Changes to a minibinder against phosphoribosyl-dephospho-CoA transferase

The target is phosphoribosyl-dephospho-CoA transferase from Enterobacterales.

Target sequence: MQRISFALSRRRCWRRVRSCLPRRFTAYAPVGAAIALSEHDWPWRWGITGSTGYALATQQPTLHAASDLDLVIRAPEPLARDTLQRWQAQTDTLACRVDTQVETPSGAFALSEWLREGRALVKTVTGPILTASPWSRELQ

Starting binder: SDMVDFMYDMLGLPPSMDEEVLASIVMMMYEELMRDMENGGSEESLFGDLDEEDREDLMELMEEFLEYFESEEFFSNNN

In silico complex, binder last:
């Protein structure tokens, strides 16, 4: 197998993808939403999650009109409530439904629930725990 | 890496985007491309401006990127 031939194939694809595909990508709601969100300076690592959900979602016809985008904020340390509220407000403006999970050392919790209720169900390795303090060392 | 740089450039995505977000977008597009090719290709799809050879090349590139990303990023649990 020739790596040069493989690289040349990718370079040819490059030219065509670059010339026409990005416009269609930004019109695809989950991609456009991710790009828009990436244009802000967030003080935390974040990503798109639910790889199994992506596969199942693309097999389900109901996602074409309002695709769900599942996001995760990596939160090894407590995060500022005001900045989390700003994140939620920004995701509420996007063209698709966005669900954000906050991943702590103890487990993940739903951001919208925590912001609304002051408490959230943290999905720990020993089971779900309802708490106002998701980063508490008592949760382990 | 050269693979990651190629993907940002080919998809027109901002280089400030986290690699994890990039990988997720590549996965979504790969599944969409696979579905499109199973149906014989469509000029109305996200890939409508690409001929069959370009679609196959793009699919192979996405597969290679996702395999690279799985071997380096998803298996690392030490972060």
């Amino acid at each position: 197998m020739q790596r040069i031939s493989f690289a040349l194939s990718r370079r040819r694809c490059w030219r065509r993808v670059r010339s026409c595909l990005p416009r269609r990508f930004t019109a695809y709601a989950p991609v456009g939403a991710a790009i828009a969100l990436s244009e802000h300076d967030w003080p935390w690592r974040w990503g798109i999650t639910g790889s199994t959900g992506y596969a199942l979602a693309t097999q389900q016809p109901t996602l074409h009109a309002a695709s769900d985008l599942d996001l995760v904020i990596r939160a090894p340390e407590p995060l500022a409530r005001d900045t989390l509220q700003r994140w939620q407000a920004q995701t509420d403006t996007l063209a698709c439904r966005v669900d954000t999970q906050v991943e702590t050392p103890s487990g993940a919790f739903a951001l919208s629930e925590w912001l609304r209720e002051g408490r959230a169900l943290v999905k720990t390795v020993t089971g779900p725990i309802l708490t106002a303090s998701p980063w508490s060392r008592e949760l382990q | 890496s050269d693979m990651v740089d190629f993907m940002y450039d080919m998809l027109g995505l901002p280089p400030s985007m986290d690699e994890e977000v990039l990988a997720s977008i590549v996965m979504m597009m790969y599944e969409e491309l696979m579905r499109d090719m199973e149906n014989g290709g469509s000029e109305e799809s996200l890939f409508g401006d690409l001929d069959e050879e370009d679609r196959e090349d793009l699919m192979e590139l996405m597969e290679e990127f996702l395999e690279y990303f799985e071997s380096e990023e998803f298996f690392s649990n030490n972060n």

All structures and effects on binding described here come from computation, not measurement.

1. The first variant models Val21→Ala in the binder's second helix, and it appears to impair binding. Val21 rests against the target's Trp46, whereas the alanine variant cannot be placed reliably on the target. A lone methyl group probably offers too little surface to the indole ring, so the starting design stays.

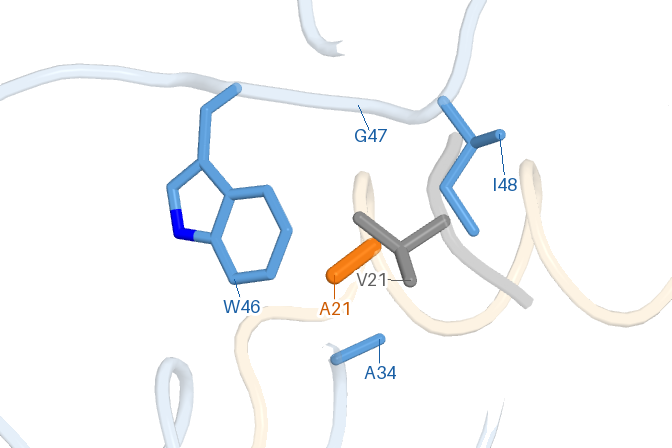
Val21→Ala near the target's Ala34, Trp46, Gly47 and Ile48, with the old side chain gray, the new one orange and target residues blue. In every panel, a dashed line is a polar contact in that particular model; the text follows the consensus of the predictions, so the two can differ.

2. With Leu11→Phe in the first helix, the complex is predicted to be tighter than with the starting design. Leucine meets the target's Phe25, and phenylalanine keeps that contact while also reaching the target's Leu21. The broader ring plausibly covers this hydrophobic patch better, though contacts also rearrange along the binder's third helix. This becomes the best design so far.

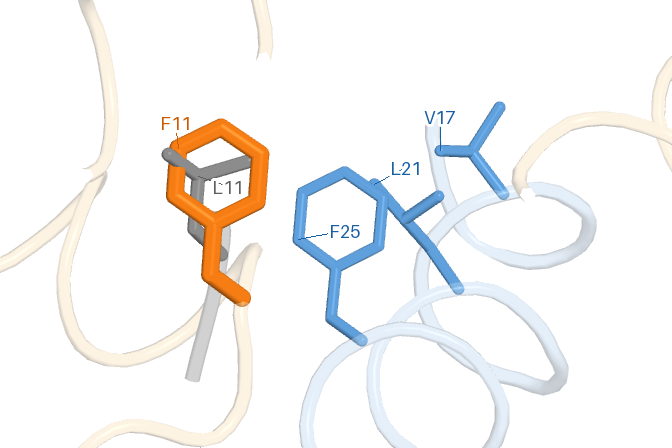
Leu11→Phe with the target's Val17, Leu21 and Phe25.

3. Following Met10→Phe in the first helix, predicted binding is weaker. Methionine lies across the target's Trp14, Val17 and Arg18, but the ring misses Arg18. The binder's Phe6 also loses the target's Trp14, and its Leu58 loses the target's Leu21. A flexible chain seems to fit here better than a rigid ring, and Met10 stays.

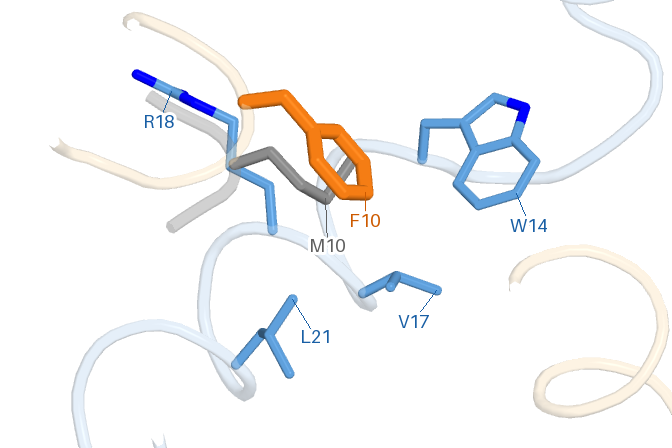
Met10→Phe with the target's Trp14, Val17, Arg18 and Leu21.

4. Modeling Tyr68→Phe in the third helix suggests impaired binding. The change removes only a hydroxyl, and neither ring holds a lasting contact with the target. The binder's Asp49 even gains a backbone hydrogen bond with the target's Arg16, so the contacts do not explain the decline. Tyr68 is kept.

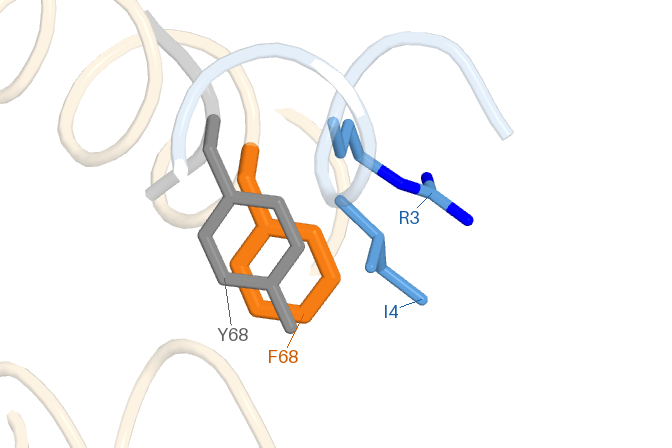
Tyr68→Phe near the target's Arg3 and Ile4.

5. The complex bearing Glu44→His, in the loop between the second and third helices, is expected to be looser than with the best design so far. Glutamate grazes the target's Arg24, while histidine makes no stable contact. Losing a negative charge near that arginine may matter, although the binder's third helix also trades partners around the target's Arg12. The change is dropped.

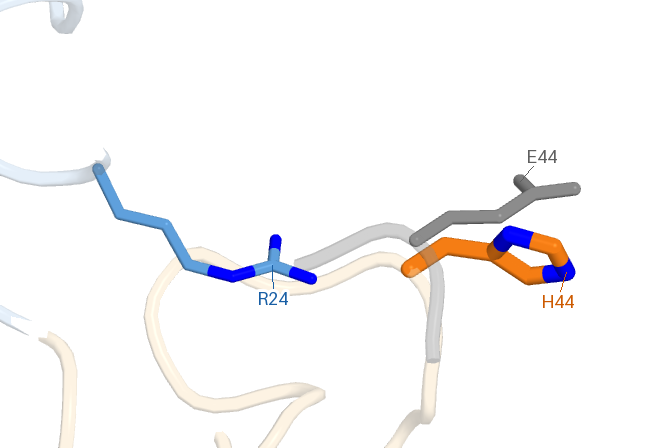
Glu44→His beside the target's Arg24.

6. After Glu64→Met in the third helix, modeled binding falls sharply. Glutamate only brushes the target's Phe6, whereas methionine settles against the target's Arg3 and Ala7, and the binder shifts. Its Glu20 loses a salt bridge to the target's Arg45, and its Met29 and Phe47 lose the target's Tyr28 and Phe25, respectively. The new contacts apparently fail to repay those losses, so Glu64 stays.

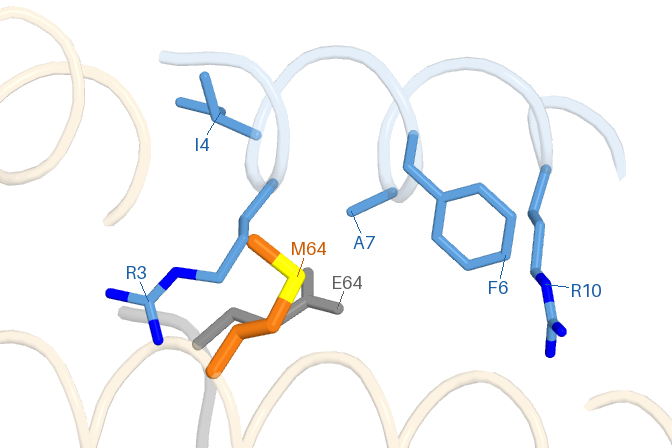
Glu64→Met with the target's Arg3, Ile4, Phe6, Ala7 and Arg10.

7. Here Glu72→Lys is modeled in the third helix, and it appears to weaken binding. Neither side chain engages the target consistently, yet the binder's Asp57 loses its salt bridge to the target's Arg12. Reversing a charge may make the binder less suited to this arginine-rich surface, but any such effect is indirect. Glu72 remains.

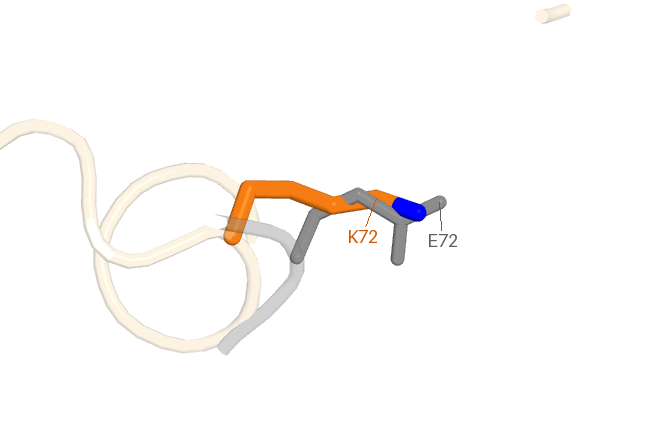
Glu72→Lys, with the old binder superimposed on the new pose and no target residue near enough to draw.

8. With Ser45→Phe in the loop before the third helix, the predicted complex is much looser than with the best design so far. Serine takes part in a backbone hydrogen bond with the target's Arg24, while phenylalanine finds no lasting partner. The binder moves, and its Met10 and Asp54 both lose the target's Val17. The bulky ring may disturb the loop's shape, and it is discarded.

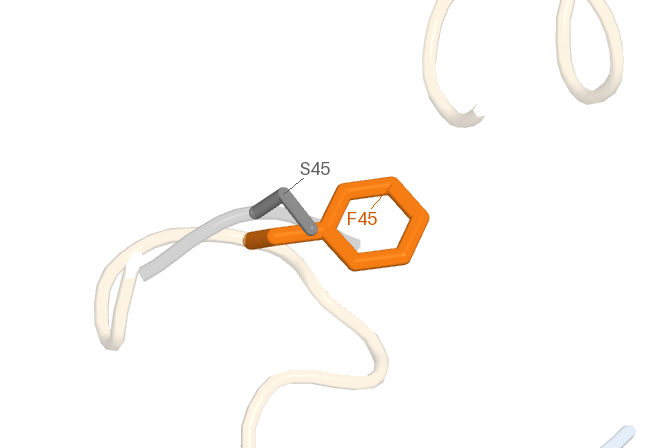
Ser45→Phe, with no target residue close enough to show.

9. Following Ile25→Val in the second helix, the complex shows improved binding in the prediction. Both side chains only skim the target's Val31, Ala34 and Ile48. Valine is one carbon smaller and may let the helix sit more comfortably, but the unchanged contacts leave that a guess. The best design so far now carries Phe11 and Val25.

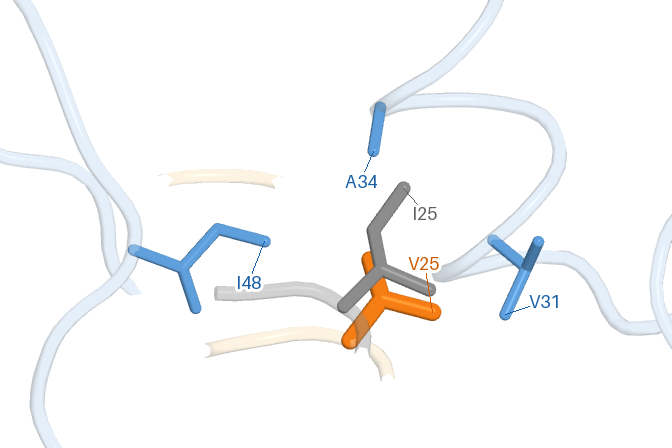
Ile25→Val with the target's Val31, Ala34 and Ile48.

10. The next variant models Glu43→Asp in the loop before the third helix, and binding appears to suffer. Both acids make only glancing contact with the target's Arg24. The side chain becomes shorter but keeps its charge, and the contacts reveal no cause for the loss. Glu43 stays.

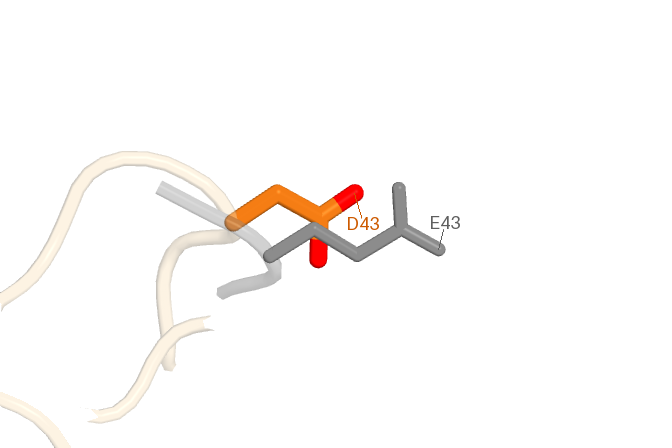
Glu43→Asp, with no target residue within drawing range.

11. The complex bearing Met10→Phe, now alongside Val25, is predicted to be looser than with the best design so far. This time the ring touches the target's Arg18 and Leu21, giving up Trp14 and Val17. The binder's Phe11 loses that same Leu21, as though the neighboring rings compete for it. In neither background does phenylalanine span all of methionine's partners, and Met10 is retained.

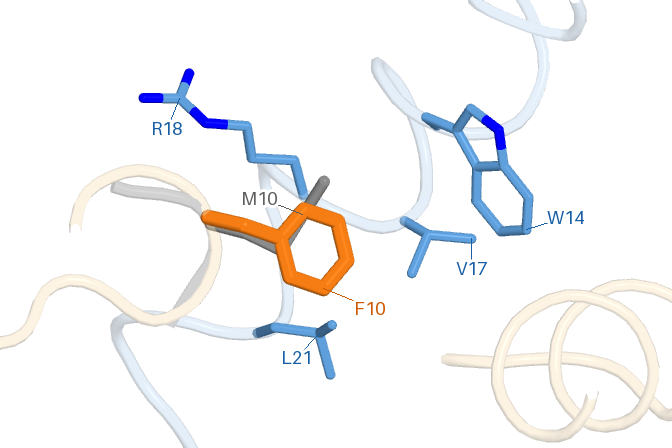
Met10→Phe with the target's Trp14, Val17, Arg18 and Leu21.

12. After Leu46→Lys in the loop before the third helix, computed binding is far weaker. Leucine lies against the target's Tyr28. Lysine keeps that contact and adds a backbone hydrogen bond with the target's Arg24, so the contacts alone would not suggest a loss. A positive charge near that arginine, in place of a hydrophobic group, may be the cost. Leu46 stays.

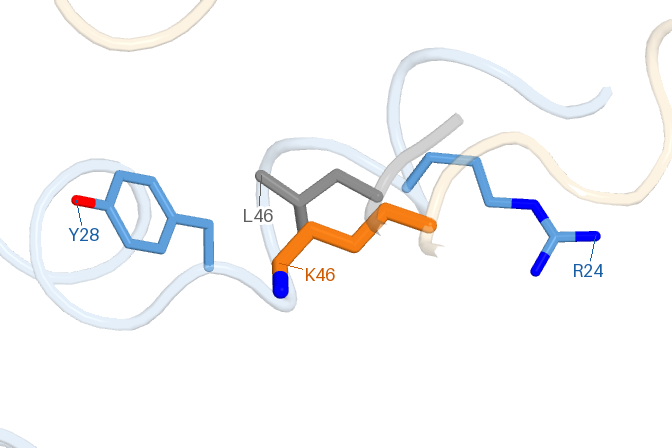
Leu46→Lys with the target's Arg24 and Tyr28.

13. Modeling Arg35→Glu in the second helix points to impaired binding. Neither residue has a persistent partner on the target, so the contacts offer no explanation. Extra negative charge is evidently not enough to help, even against so many target arginines. Arg35 is kept.

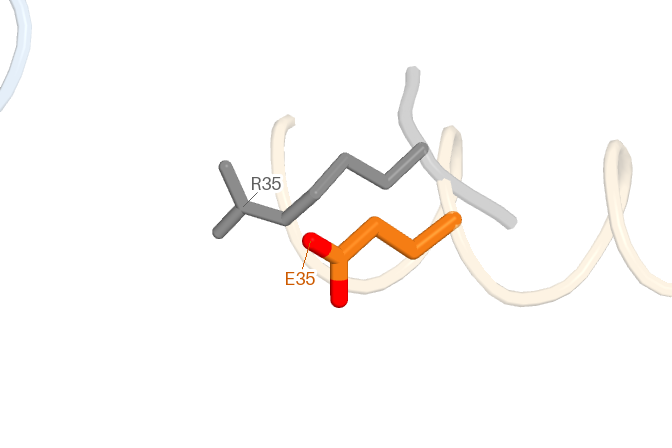
Arg35→Glu, with no target residue near enough to appear.

14. With Asp57→Ile in the third helix, the complex is expected to be looser than with the best design so far. Aspartate rests against the target's Arg12 and Trp14 and forms a salt bridge with Arg12. Isoleucine merely brushes the target's Arg10 and Trp14, and the binder's Asp54 loses its own bridge to Arg12. That arginine seems to need its acidic partners, so Asp57 remains.

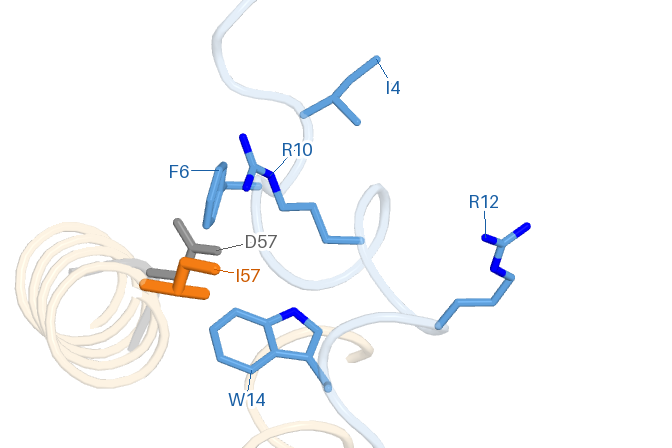
Asp57→Ile with the target's Ile4, Phe6, Arg10, Arg12 and Trp14.

15. Following Met10→Glu in the first helix, predicted binding drops steeply. Glutamate forms a salt bridge with the target's Arg18 but gives up methionine's nonpolar contacts, including those with the target's Trp14 and Val17. The binder repositions, and its Asp9 loses its bridge to Arg18. One ion pair thus replaces another, probably at the expense of hydrophobic burial. Met10 stays.

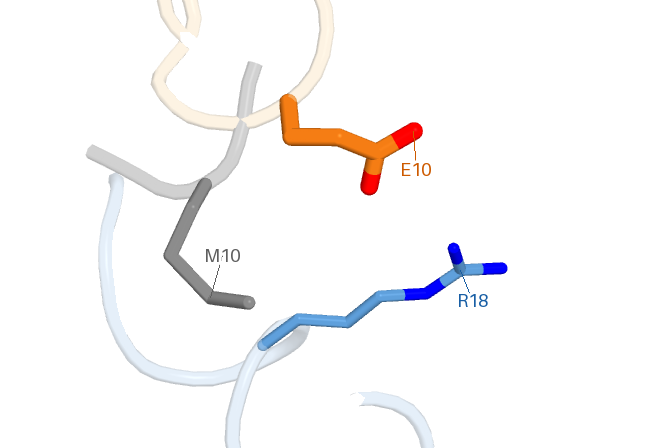
Met10→Glu beside the target's Arg18, with the old binder superimposed on the new pose.

16. Here Glu64→Tyr is modeled in the third helix, and it appears to leave binding about the same. Glutamate now touches the target's Ser5, while tyrosine meets the target's Leu8. The binder shifts, its Met3 and Phe6 gaining the target's Ile4 as its Ser45 loses the hydrogen bond with the target's Arg24. Methionine here also moved the binder, but with tyrosine the gains and losses seem to balance. Glu64 is kept.

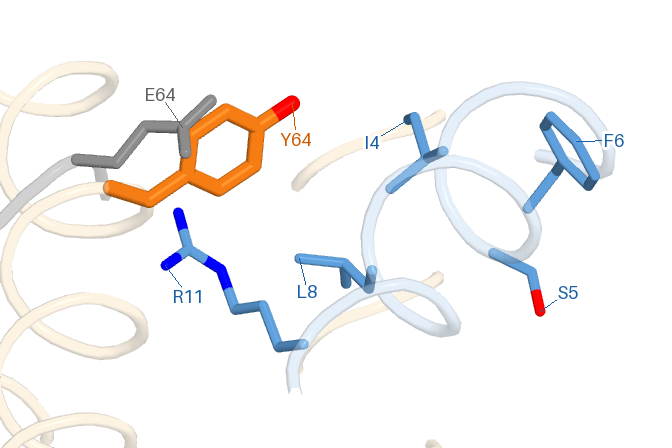
Glu64→Tyr with the target's Ile4, Ser5, Phe6, Leu8 and Arg11.

17. The complex bearing Met62→Tyr in the third helix is predicted to be far looser than with the best design so far. Methionine nestles against the target's Phe25, which the binder's Phe11, Met29 and Phe47 also touch. With tyrosine, no dependable binding arrangement emerges. A rigid ring with a polar tip may not fit this crowded cluster, and Met62 remains.

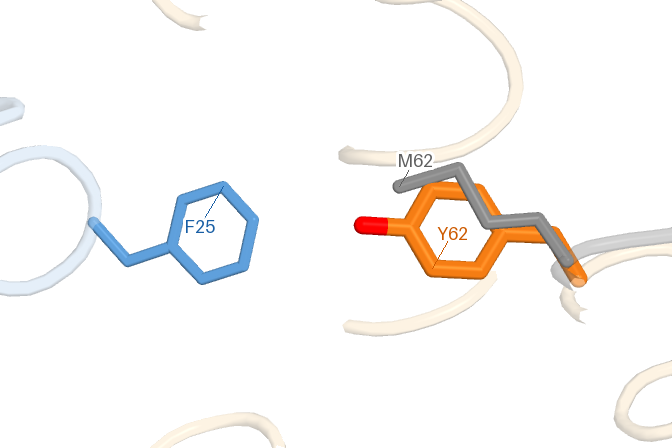
Met62→Tyr beside the target's Phe25.

18. After Asp9→Glu in the first helix, modeled binding is weaker. Both acids form a salt bridge with the target's Arg18, but only aspartate also lies snugly against it. The binder's Met10 loses Arg18 too, and its Asp54 loses the bridge to the target's Arg12. The longer side chain may hold Arg18 in a less useful position, so Asp9 stays.

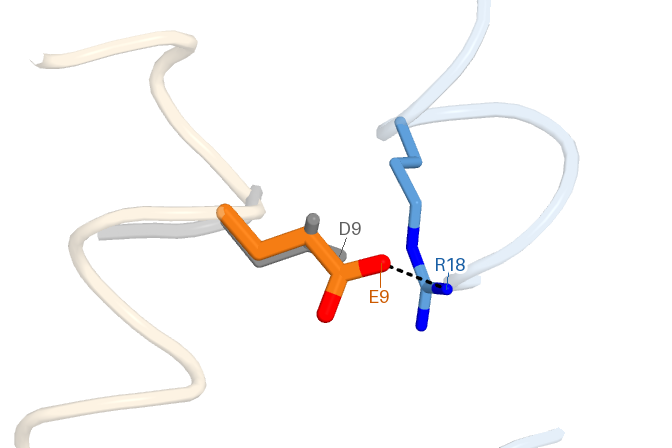
Asp9→Glu beside the target's Arg18.

The best design overall carries Leu11→Phe + Ile25→Val. It is predicted to bind far better than the starting design, and its interface is modeled with confidence.

Final binder: SDMVDFMYDMFGLPPSMDEEVLASVVMMMYEELMRDMENGGSEESLFGDLDEEDREDLMELMEEFLEYFESEEFFSNNN

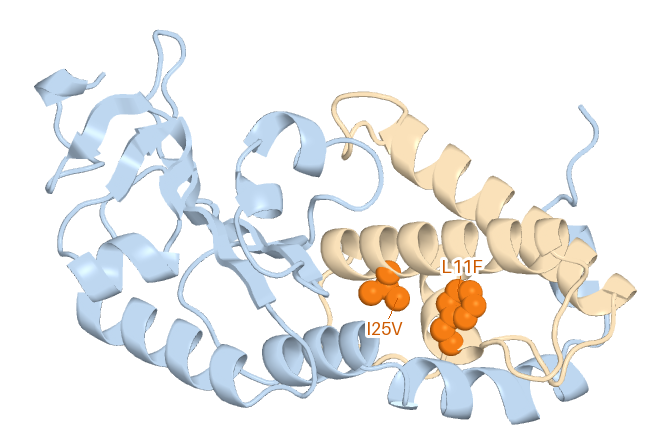
The whole final complex, with the target pale blue, the binder pale orange and the changed side chains, Phe11 and Val25, as orange spheres.

The predictions favor a binder that covers the target's hydrophobic residues with closely fitted side chains. On the binder, that means flexible methionine at position 10 for the target's Trp14 and Val17, phenylalanine at 11 for the target's Leu21 and Phe25, and methionine at 62 for that same Phe25. Binder position 21 needs more bulk than alanine against the target's Trp46, position 25 prefers valine to isoleucine, and position 46 prefers leucine to lysine beside the target's Tyr28.

Around these contacts, the predictions favor acids facing the target's arginines. The binder's Asp9 pairs with the target's Arg18, its Asp54 and Asp57 with Arg12, its Asp49 with Arg24 and its Glu20 with Arg45, though only positions 9 and 57 among these were varied. The loop does best as it stands, with Glu43, Glu44 and a small serine at 45 near the target's Arg24.

The changes to avoid, on these predictions, are rings at binder positions 10, 45 and 62, charges at 10 and 46, loss of the acid at 57, and methionine at 64. Even swaps that keep the charge, or that lie outside the interface, can lower predicted binding, and a new contact deserves attention only alongside the ones it displaces.